# Design review: a minibinder for a Rothia DUF3887 domain

The binder covers a surface of the target, a DUF3887 domain-containing protein from Rothia, made of several β-strands and the helices and loops beside them. In the starting design, a strand of the 68-residue minibinder pairs with an edge strand of the target, and binder loops reach over the neighboring surface.

Target sequence: MKKNPSELDSITNAHQQVLDASAQLEEAVRRARQSGVTWQQIGDAMGVSKQAASQRFQQASLKLTDKSLDSITKEIEQITDSFFTALDREDISTLHSLMTYMTARQLSQRKILSIWHQTKEACGDFIEISNSRIEHNGTTFVYTYRLRHQWGEPVGQILFNMRQQITGWVIFLDDSAELPW

Starting binder sequence: MNIYDLLEELLPKHGILVGFEYPEEDFEDLTLEEMIELARQFFKKMPGISKEIQEKVIEEVIEVYNSQ

The two are predicted to dock like this:
């Protein structure tokens, strides 16, 4: 059996050090954002524009995750079931616990209930998630759903980051959606 | 005006209800061109919003900006 040349071991080690430093920087940026630090401040700290900082770090990558895609998909399905259960109960605390800190801060009780009450006014009471699928684009997961209500079937999407935290929610009340199903 | 608050006001007129995460401080005092660009970036995150609705909402953003 041949062992790897020692030159390849040096390359492998150097590459791992780059990956480790990049992961540490990404984590530091994530913590700063969760604490309310602006993209302008992060950009200034790194010597880049706020747009460059935002684009670089809002697109978290699966490259550094140790979870399988199947495991992540199952977690997203469970989280989404919890989301609609909590939403139907108007349990804001549970809903916020499923979100990033920034999303929970920006998606207030008033905004959540405004969205949900408008949906119920248009479609009646919630019954179940009648269809769903999950897509991954390398930086986010998109859970696409169809709901069954008493007299309507609104469709929508929930956006998840690479840590399976909710970062966005949309409901389509009419035929304006271009959903592939 | 905050473009994201405006989008949350405009989209329901088209049957679209949204709640999402956005940067807060970086987008005050935007030019019209900057507001339009941020709206287009937002629509890329929401693949279910049709191109037709995206363009109608952008026209509405322009109207609101010009009416100030």
């Amino acid at each position: 059996m041949k062992k790897n040349p020692s030159e390849l071991d040096s390359i492998t080690n150097a590459h791992q050090q780059v990956l480790d430093a990049s992961a540490q920087l990404e984590e530091a940026v994530r913590r700063a954002r969760q604490s309310g630090v602006t993209w302008q401040q992060i950009g200034d700290a790194m010597g880049v524009s706020k747009q460059a900082a935002s684009q670089r770090f809002q697109q978290a990558s699966l490259k550094l995750t140790d979870k399988s895609l199947d495991s992540i998909t199952k977690e997203i399905e469970q989280i989404t079931d919890s989301f609609f259960t909590a939403l139907d109960r108007e349990d804001i605390s549970t809903l916020h616990s499923l979100m990033t800190y920034m999303t929970a801060r920006q998606l207030s009780q008033r905004k959540i209930l405004s969205i949900w009450h408008q949906t119920k006014e248009a479609c009646g009471d919630f019954i179940e998630i009648s269809n769903s699928r999950i897509e991954h684009n390398g930086t986010t997961f998109v859970y696409t759903y169809r709901l069954r209500h008493q007299w309507g079937e609104p469709v929508g999407q929930i956006l998840f980051n690479m840590r399976q935290q909710i970062t966005g929610w949309v409901i389509f009340l009419d035929d304006s959606a271009e959903l592939p199903w | 005006m905050n473009i994201y608050d405006l989008l949350e006001e405009l989209l329901p007129k088209h049957g679209i209800l949204v709640g999402f995460e956005y940067p807060e401080e970086d987008f005050e005092d935007l030019t019209l061109e900057e507001m339009i660009e941020l709206a287009r970036q937002f629509f890329k995150k929401m693949p279910g919003i049709s191109k037709e609705i995206q363009e109608k909402v952008i026209e509405e953003v322009i109207e609101v900006y010009n009416s100030q």

All structures and effects described here come from computation, and none from experiment. Each round mutates the running best and is compared with it. Mutations always refer to the binder, and the residues they contact belong to the target.

## The paired strand and its flanking loops

Round 1 tests L17W/D26K. L17, on the binder's strand, rests against target I115, Q118 and L173 and makes a backbone hydrogen bond with I171, while loop residue D26 has no lasting contact. Predicted affinity decreases. W17 keeps the same partners, K26 stays clear of the target, and binder H14 gains a backbone hydrogen bond to S176. The indole may be too bulky for a site that leucine already fills, but the contacts show no obvious loss, and the charge reversal at 26 could contribute.

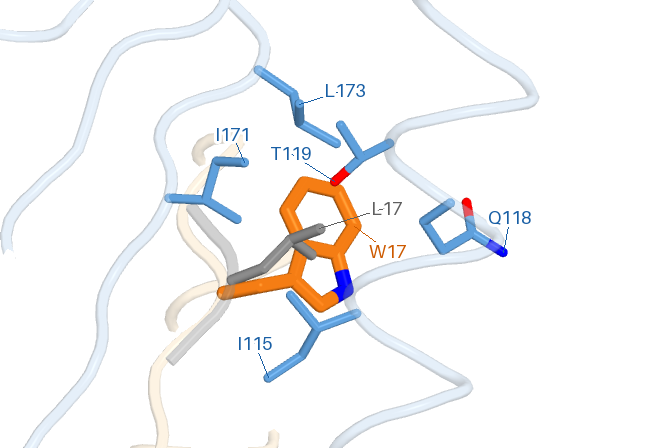
L17W beside target I115, Q118, I171 and L173, with the old side chain in gray, the new one in orange and target residues in blue. In every panel, a dashed line is a polar contact in that particular model; the text counts only contacts that most of the models share.

Round 2 makes E21R/E24D in the loop after the strand. E21 hydrogen-bonds to target T100 and T103, lies against M102, T103 and T167, and pairs its backbone with T167. E24 touches M102 and forms a salt bridge with R105. The pair is computed to be strongly unfavorable. R21 gives up all of the glutamate's contacts and settles against Q106, close to the like charge of K111. The shorter D24 loses the salt bridge, and binder V18 comes off V170. Charge repulsion and the loss of the loop's attachments probably both matter.

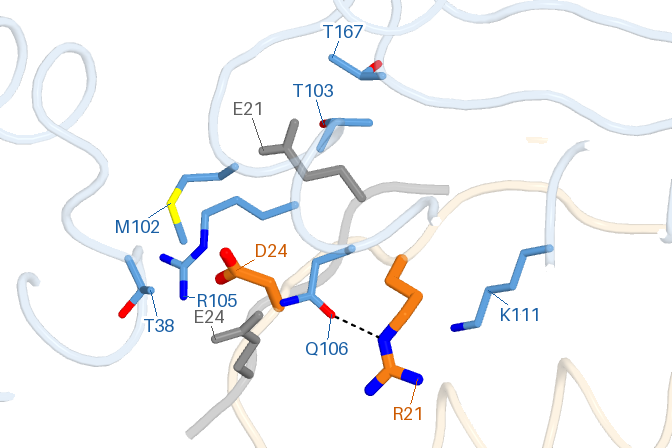
E21R/E24D with target M102, T103, R105, Q106, K111 and T167.

Round 3 moves to the binder's second contact loop and the helix after it with S50T/K51R. S50 sits against target E178, which K51 only grazes. Predicted affinity is essentially unchanged. T50 just brushes A177 and R51 has no persistent partner, which suggests that this rim contributes little. The starting design remains the running best.

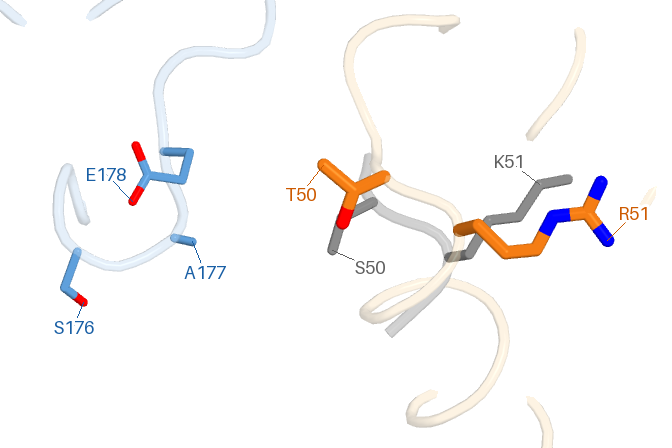
S50T/K51R near target S176, A177 and E178.

Round 4 returns to the strand with I16M/V18A. I16 contacts target F172, and V18 contacts V170. Here predicted affinity decreases. Both contacts survive, and A18 adds a backbone hydrogen bond to K111. However, both mutations remove β-branched residues, which favor strand geometry, and alanine covers less nonpolar surface than valine. Either effect could explain the decline.

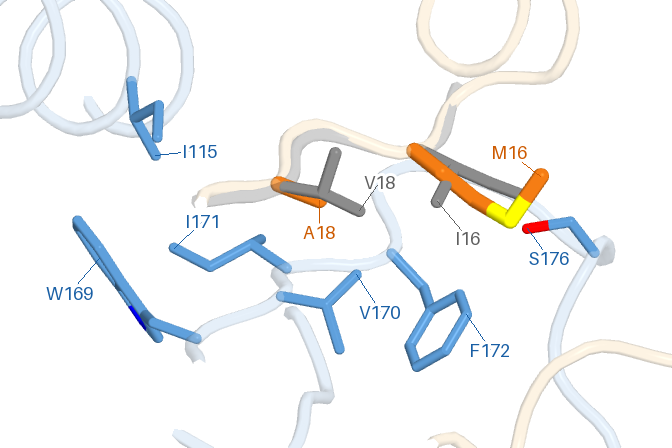
I16M/V18A along target W169, V170, I171 and F172.

Round 5 tries E21Q/Y22F, removing the charge from the glutamate that bonds to target T100 and T103, and the hydroxyl from a tyrosine that lies against Q106 and bonds to it through the backbone. The combination is computed to be unfavorable. Q21 keeps its hydrogen bonds but no longer packs against T167, and F22 keeps only the backbone bond to Q106. A looser fit of the loop is a plausible cause, though this round cannot assign it to either mutation.

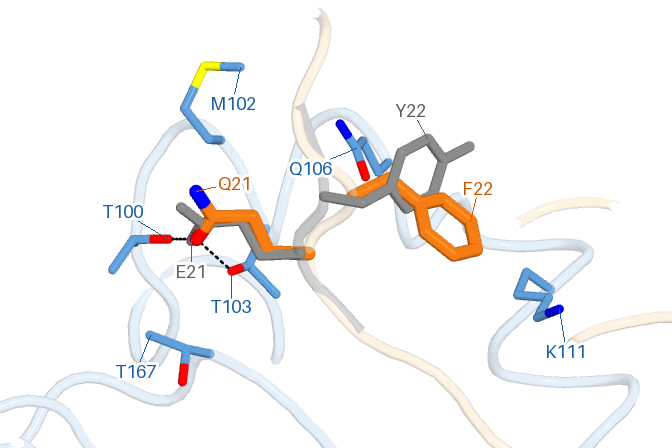
E21Q/Y22F with target T100, M102, T103, Q106 and T167.

Round 6 combines E21M with D26K, again replacing the threonine-bonded glutamate and an aspartate that is out of contact. Predicted affinity goes down. M21 retains M102, T103 and the backbone bond to T167, but cannot make the glutamate's side-chain hydrogen bonds. Binder Y22 loses its packing with Q106, and M46 leaves L159 as F20 moves against it. This rearrangement may be the cost. K26 still touches nothing, yet it appears in both this round and round 1, so an indirect effect is possible.

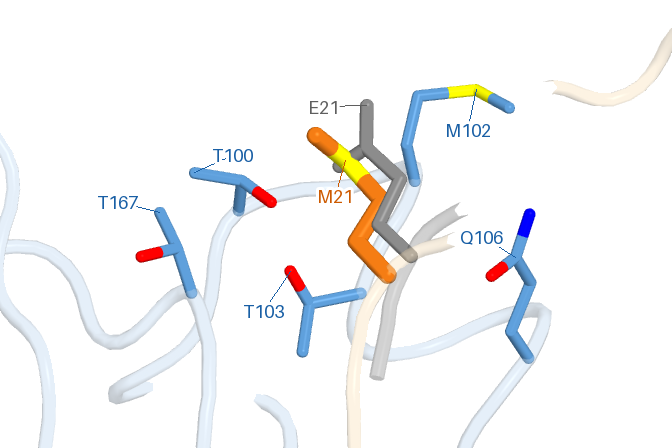
E21M near target T100, M102, T103 and T167, with the old binder laid onto the new pose.

## The loop over the target's sheet

Round 7 introduces E8D/G48Y. E8, in the binder's first helix, forms a salt bridge with target K111, and G48 makes backbone hydrogen bonds to Q157 and E178. The result is a decrease in predicted affinity. D8 keeps the salt bridge and binder V18 gains a backbone bond to K111. Y48 bonds to E135 and spreads over T144, Q157, E178, L179 and P180, but the backbone bond to Q157 disappears and binder M46 loses L159. Glycine may allow a close approach that a ring disturbs, so added contacts need not mean a better fit.

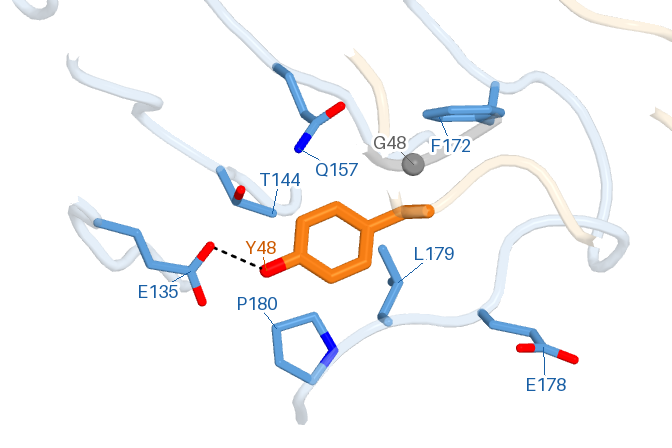
G48Y among target E135, T144, Q157, E178, L179 and P180.

Round 8 tests M46K/I53L. M46 lies on target L159 and V170, a nonpolar patch of the sheet, while helical I53 only skims S176. Predicted affinity decreases sharply. K46 hardly reaches V170, L53 has no steady contact, and binder E21 loses its bond to T100. The likeliest cause is a charged amine placed over hydrophobic residues, although a change in the binder's own packing at 53 cannot be excluded.

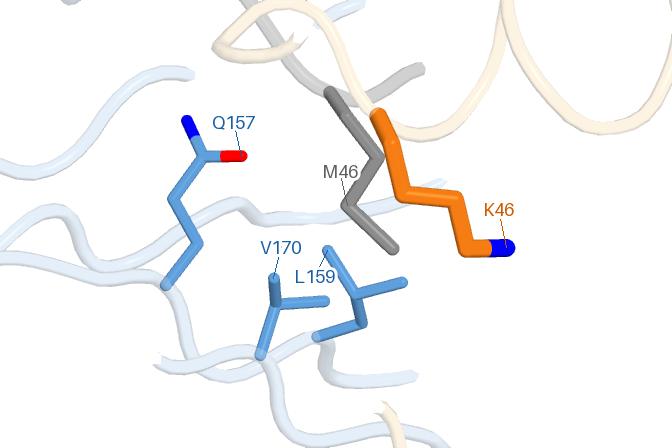
M46K with target Q157, L159 and V170.

Round 9 makes the single mutation M46F, replacing the same methionine over target L159 and V170. Predicted affinity increases. F46 keeps both partners and extends to G168 and W169, on the strand with which the binder pairs. A rigid, nonpolar ring probably covers this patch more fully than a flexible methionine. With no other mutation present, the gain belongs to M46F, and this design becomes the running best.

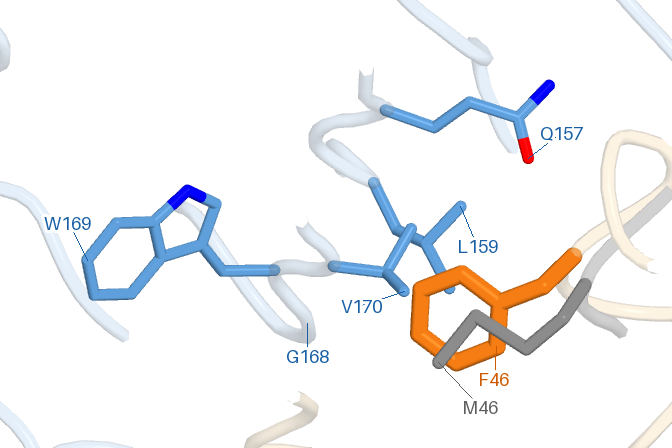
M46F over target L159, G168, W169 and V170.

## The two ends of the strand

Round 10 adds E21A/K45M. E21 has its usual contacts with target T100, M102, T103 and T167, and K45, at the end of the second helix, grazes Q55, V142 and L159. Predicted affinity holds about level, and the mutations are not kept. A21 touches only M102 and T103, M45 brushes L159, and binder Y22 loses its packing with Q106. The glutamate's hydrogen bonds therefore look dispensable in this design, unless K45M offsets their loss. This also argues against blaming round 6 on those bonds alone.

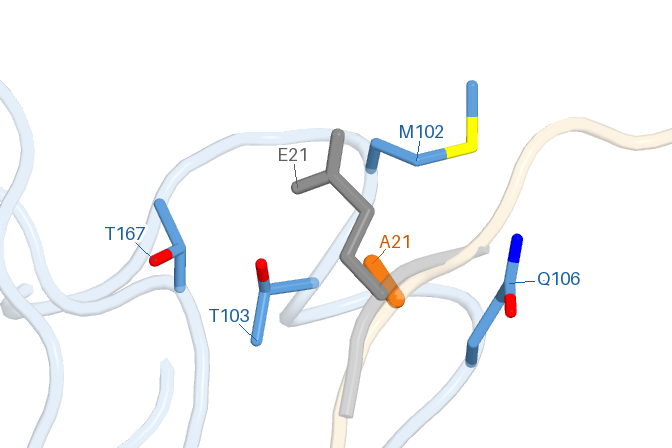
E21A beside target M102, T103, Q106 and T167, with the old binder laid onto the new pose.

Round 11 tests G15K alone. G15, just before the strand, makes a backbone hydrogen bond with target L173. There is no appreciable change in predicted affinity. K15 keeps that bond and lies against D174 without forming a salt bridge. The position evidently has room for a side chain, but a nearby opposite charge is not enough to help. The running best still carries only M46F.

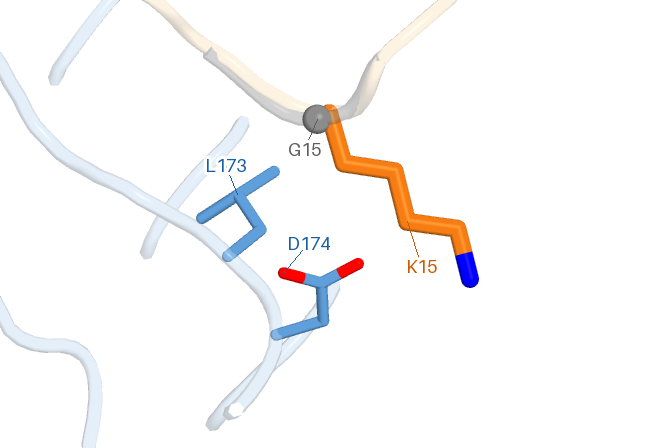
G15K next to target L173 and D174.

Round 12 pairs G15N with Y22R, changing the glycine bonded to target L173 and the tyrosine that lies against and bonds to Q106. Together they are computed to be favorable. N15 preserves the backbone bond, packs against L173 and D174, and hydrogen-bonds to D174. R22 stays against Q106 without the backbone bond, and binder E24 loses its salt bridge with R105. The new bond to D174, which lysine did not make, is an attractive explanation, but neither mutation is tested alone. Both join M46F in the running best.

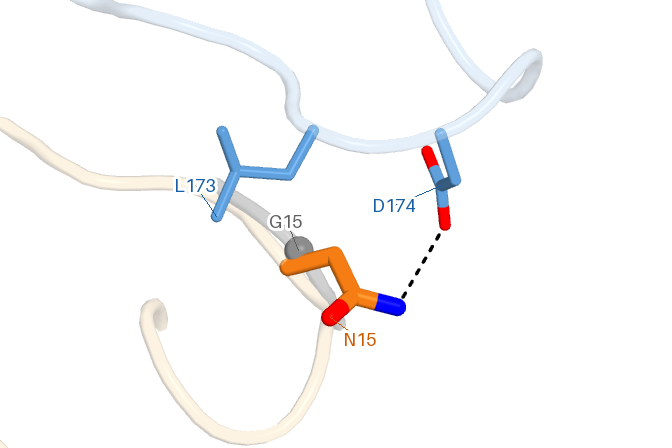
G15N next to target L173 and D174.

## The sheet face and the loops beside it

Round 13 makes F46H, replacing the ring that covers target L159, G168, W169 and V170. Predicted affinity decreases steeply. H46 reaches only L159 and V170. Histidine is smaller and more polar, and burying its nitrogens without partners is likely to be costly. This isolated mutation suggests that the patch needs hydrophobic bulk as well as a flat ring.

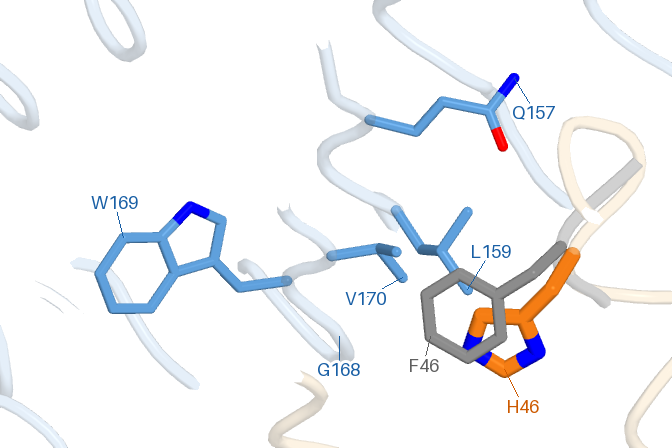
F46H over target L159, G168, W169 and V170.

Round 14 tests F20R/I49P. F20, at the end of the strand, only lightly touches target Q106, L107, T167 and G168, and I49 rests on F172. The pair is computed to be highly unfavorable. The binder shifts on the target: R20 makes only glancing contacts, P49 stays on F172, V18 loses V170, and E21 loses its bond to T100 and its packing with T167. F20 may support the binder's own fold, and proline may distort the loop, so either could move the pose.

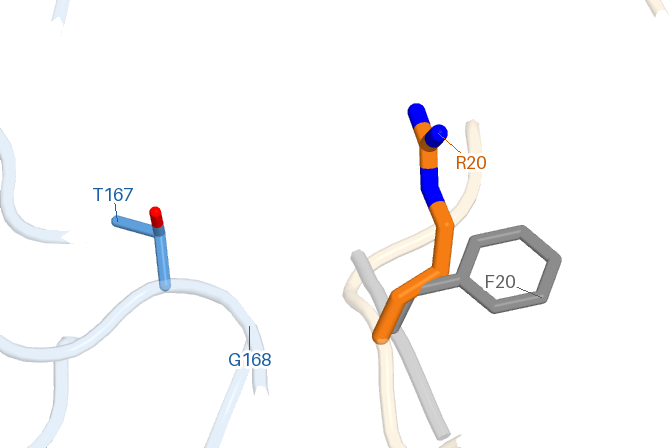
F20R near target T167 and G168, with the old binder laid onto the new pose.

Round 15 makes F46Y/P47V. F46 covers the nonpolar patch, and P47 sits against target V142 and Q157. Predicted affinity declines. Y46 retains L159 and V170 but loses G168 and W169, while V47 trades the proline's packing for a backbone bond to Q157. An added hydroxyl may keep the ring from seating, consistent with the other polar residues tried at 46. Losing the proline's rigidity could also be responsible.

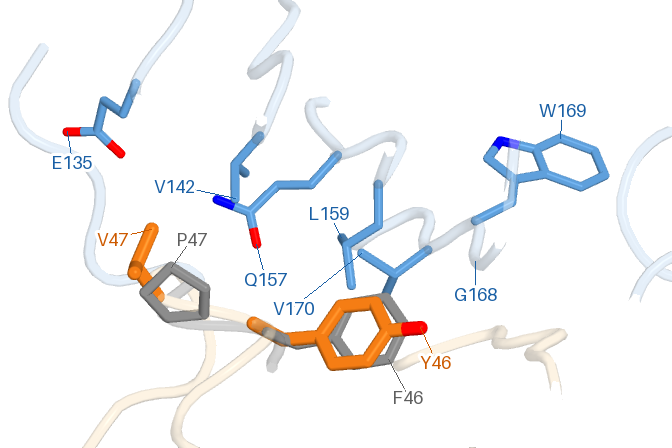
F46Y/P47V with target V142, Q157, L159, G168, W169 and V170.

Round 16 combines E8L/E21Q. In the running best, E8 bonds to target Q106 as well as K111, and E21 holds T100, M102, T103 and T167. The computed effect is about neutral, so the running best stands. L8 merely grazes K111, while Q21 reproduces all of the glutamate's contacts. Neither negative charge appears essential. That points toward Y22F as the cost in round 5, although the surrounding design has since changed.

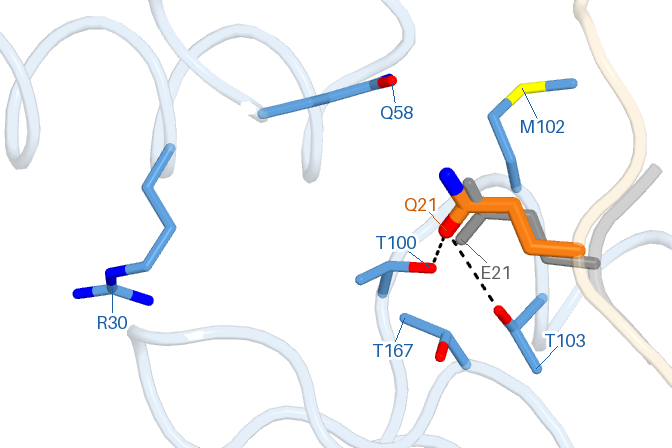
E21Q with target T100, M102, T103 and T167.

Round 17 tries I16P/G48F. I16 lies against target F172, and the backbone of G48 bonds to Q157 and E178. Predicted affinity decreases greatly. No reliable binding pose emerges, so new contacts cannot be interpreted. Proline lacks an amide hydrogen and fits poorly in a strand, and a ring at 48 also accompanied the decline in round 7. Either or both may disrupt the interface.

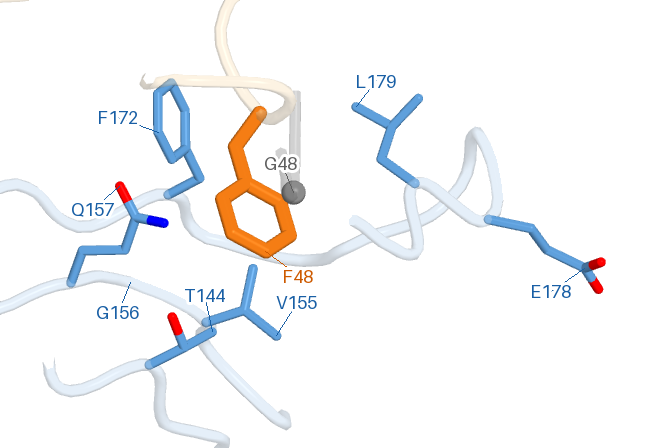
G48F near target T144, Q157, F172, E178 and L179.

Round 18 tests N15D/E21R. N15 hydrogen-bonds to target D174, and E21 to T100 and T103. The combination is computed to be very unfavorable. D15 keeps its packing and its backbone bond to L173, but loses the bond to D174 and places a like charge beside it. R21 keeps its packing and backbone pairing without the threonine bonds, and binder R22 gains a backbone bond to Q106. Repulsion at D174 is a likely contributor. Arginine at 21 is also suspect, having appeared in the large loss of round 2.

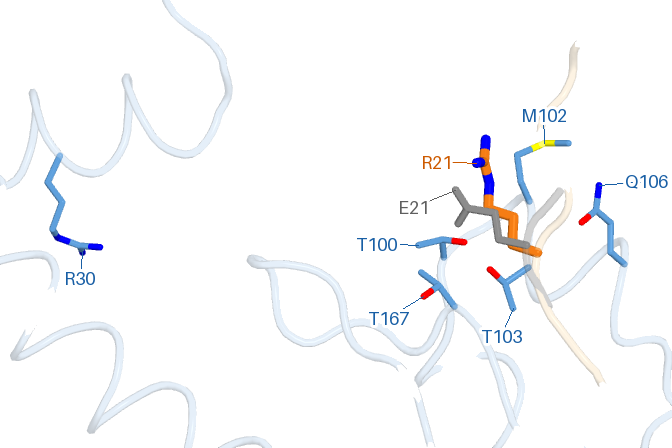
E21R with target T100, M102, T103, Q106 and T167.

## The resulting complex

The best design overall comes from round 12 and carries G15N/Y22R/M46F. Its predicted affinity is far higher than that of the starting design, and its interface is modelled with confidence.

Final binder sequence: MNIYDLLEELLPKHNILVGFERPEEDFEDLTLEEMIELARQFFKKFPGISKEIQEKVIEEVIEVYNSQ

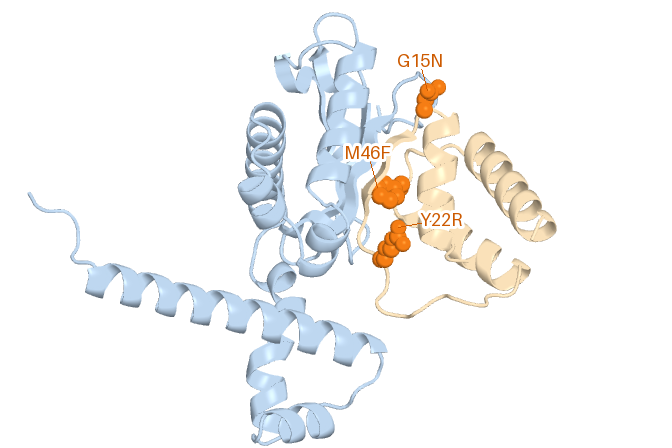
The whole final complex, with the target in pale blue, the binder in pale orange and the side chains that differ from the start as orange spheres.

## What the target wants from a binder

The predictions favor a binder built on backbone pairing, from binder positions 15, 17, 19 and 21 to target L173, I171, W169 and T167. They favor keeping the aliphatic I16, L17 and V18 against F172, I115 and V170. Designs with tryptophan at 17, methionine at 16 with alanine at 18, or proline at 16 all fare worse.

The clearest side-chain preference is at binder position 46, where phenylalanine covers target L159, G168, W169 and V170. Methionine does less well, histidine much less well, and designs with lysine or tyrosine also lose predicted affinity. Around it, the results support retaining P47, G48 and I49, as well as F20 on the strand, and avoiding aromatic rings at 48, though this evidence comes from paired mutations.

At the edges, the predictions favor asparagine at 15, bonded to target D174, together with arginine at 22 against Q106. Position 21 accepts glutamate, glutamine or alanine in at least some designs, and positions 8, 45, 50 and 51 appear tolerant. Aspartate at 15 and arginine at 21 are best avoided, since every design containing either is computed to be strongly unfavorable.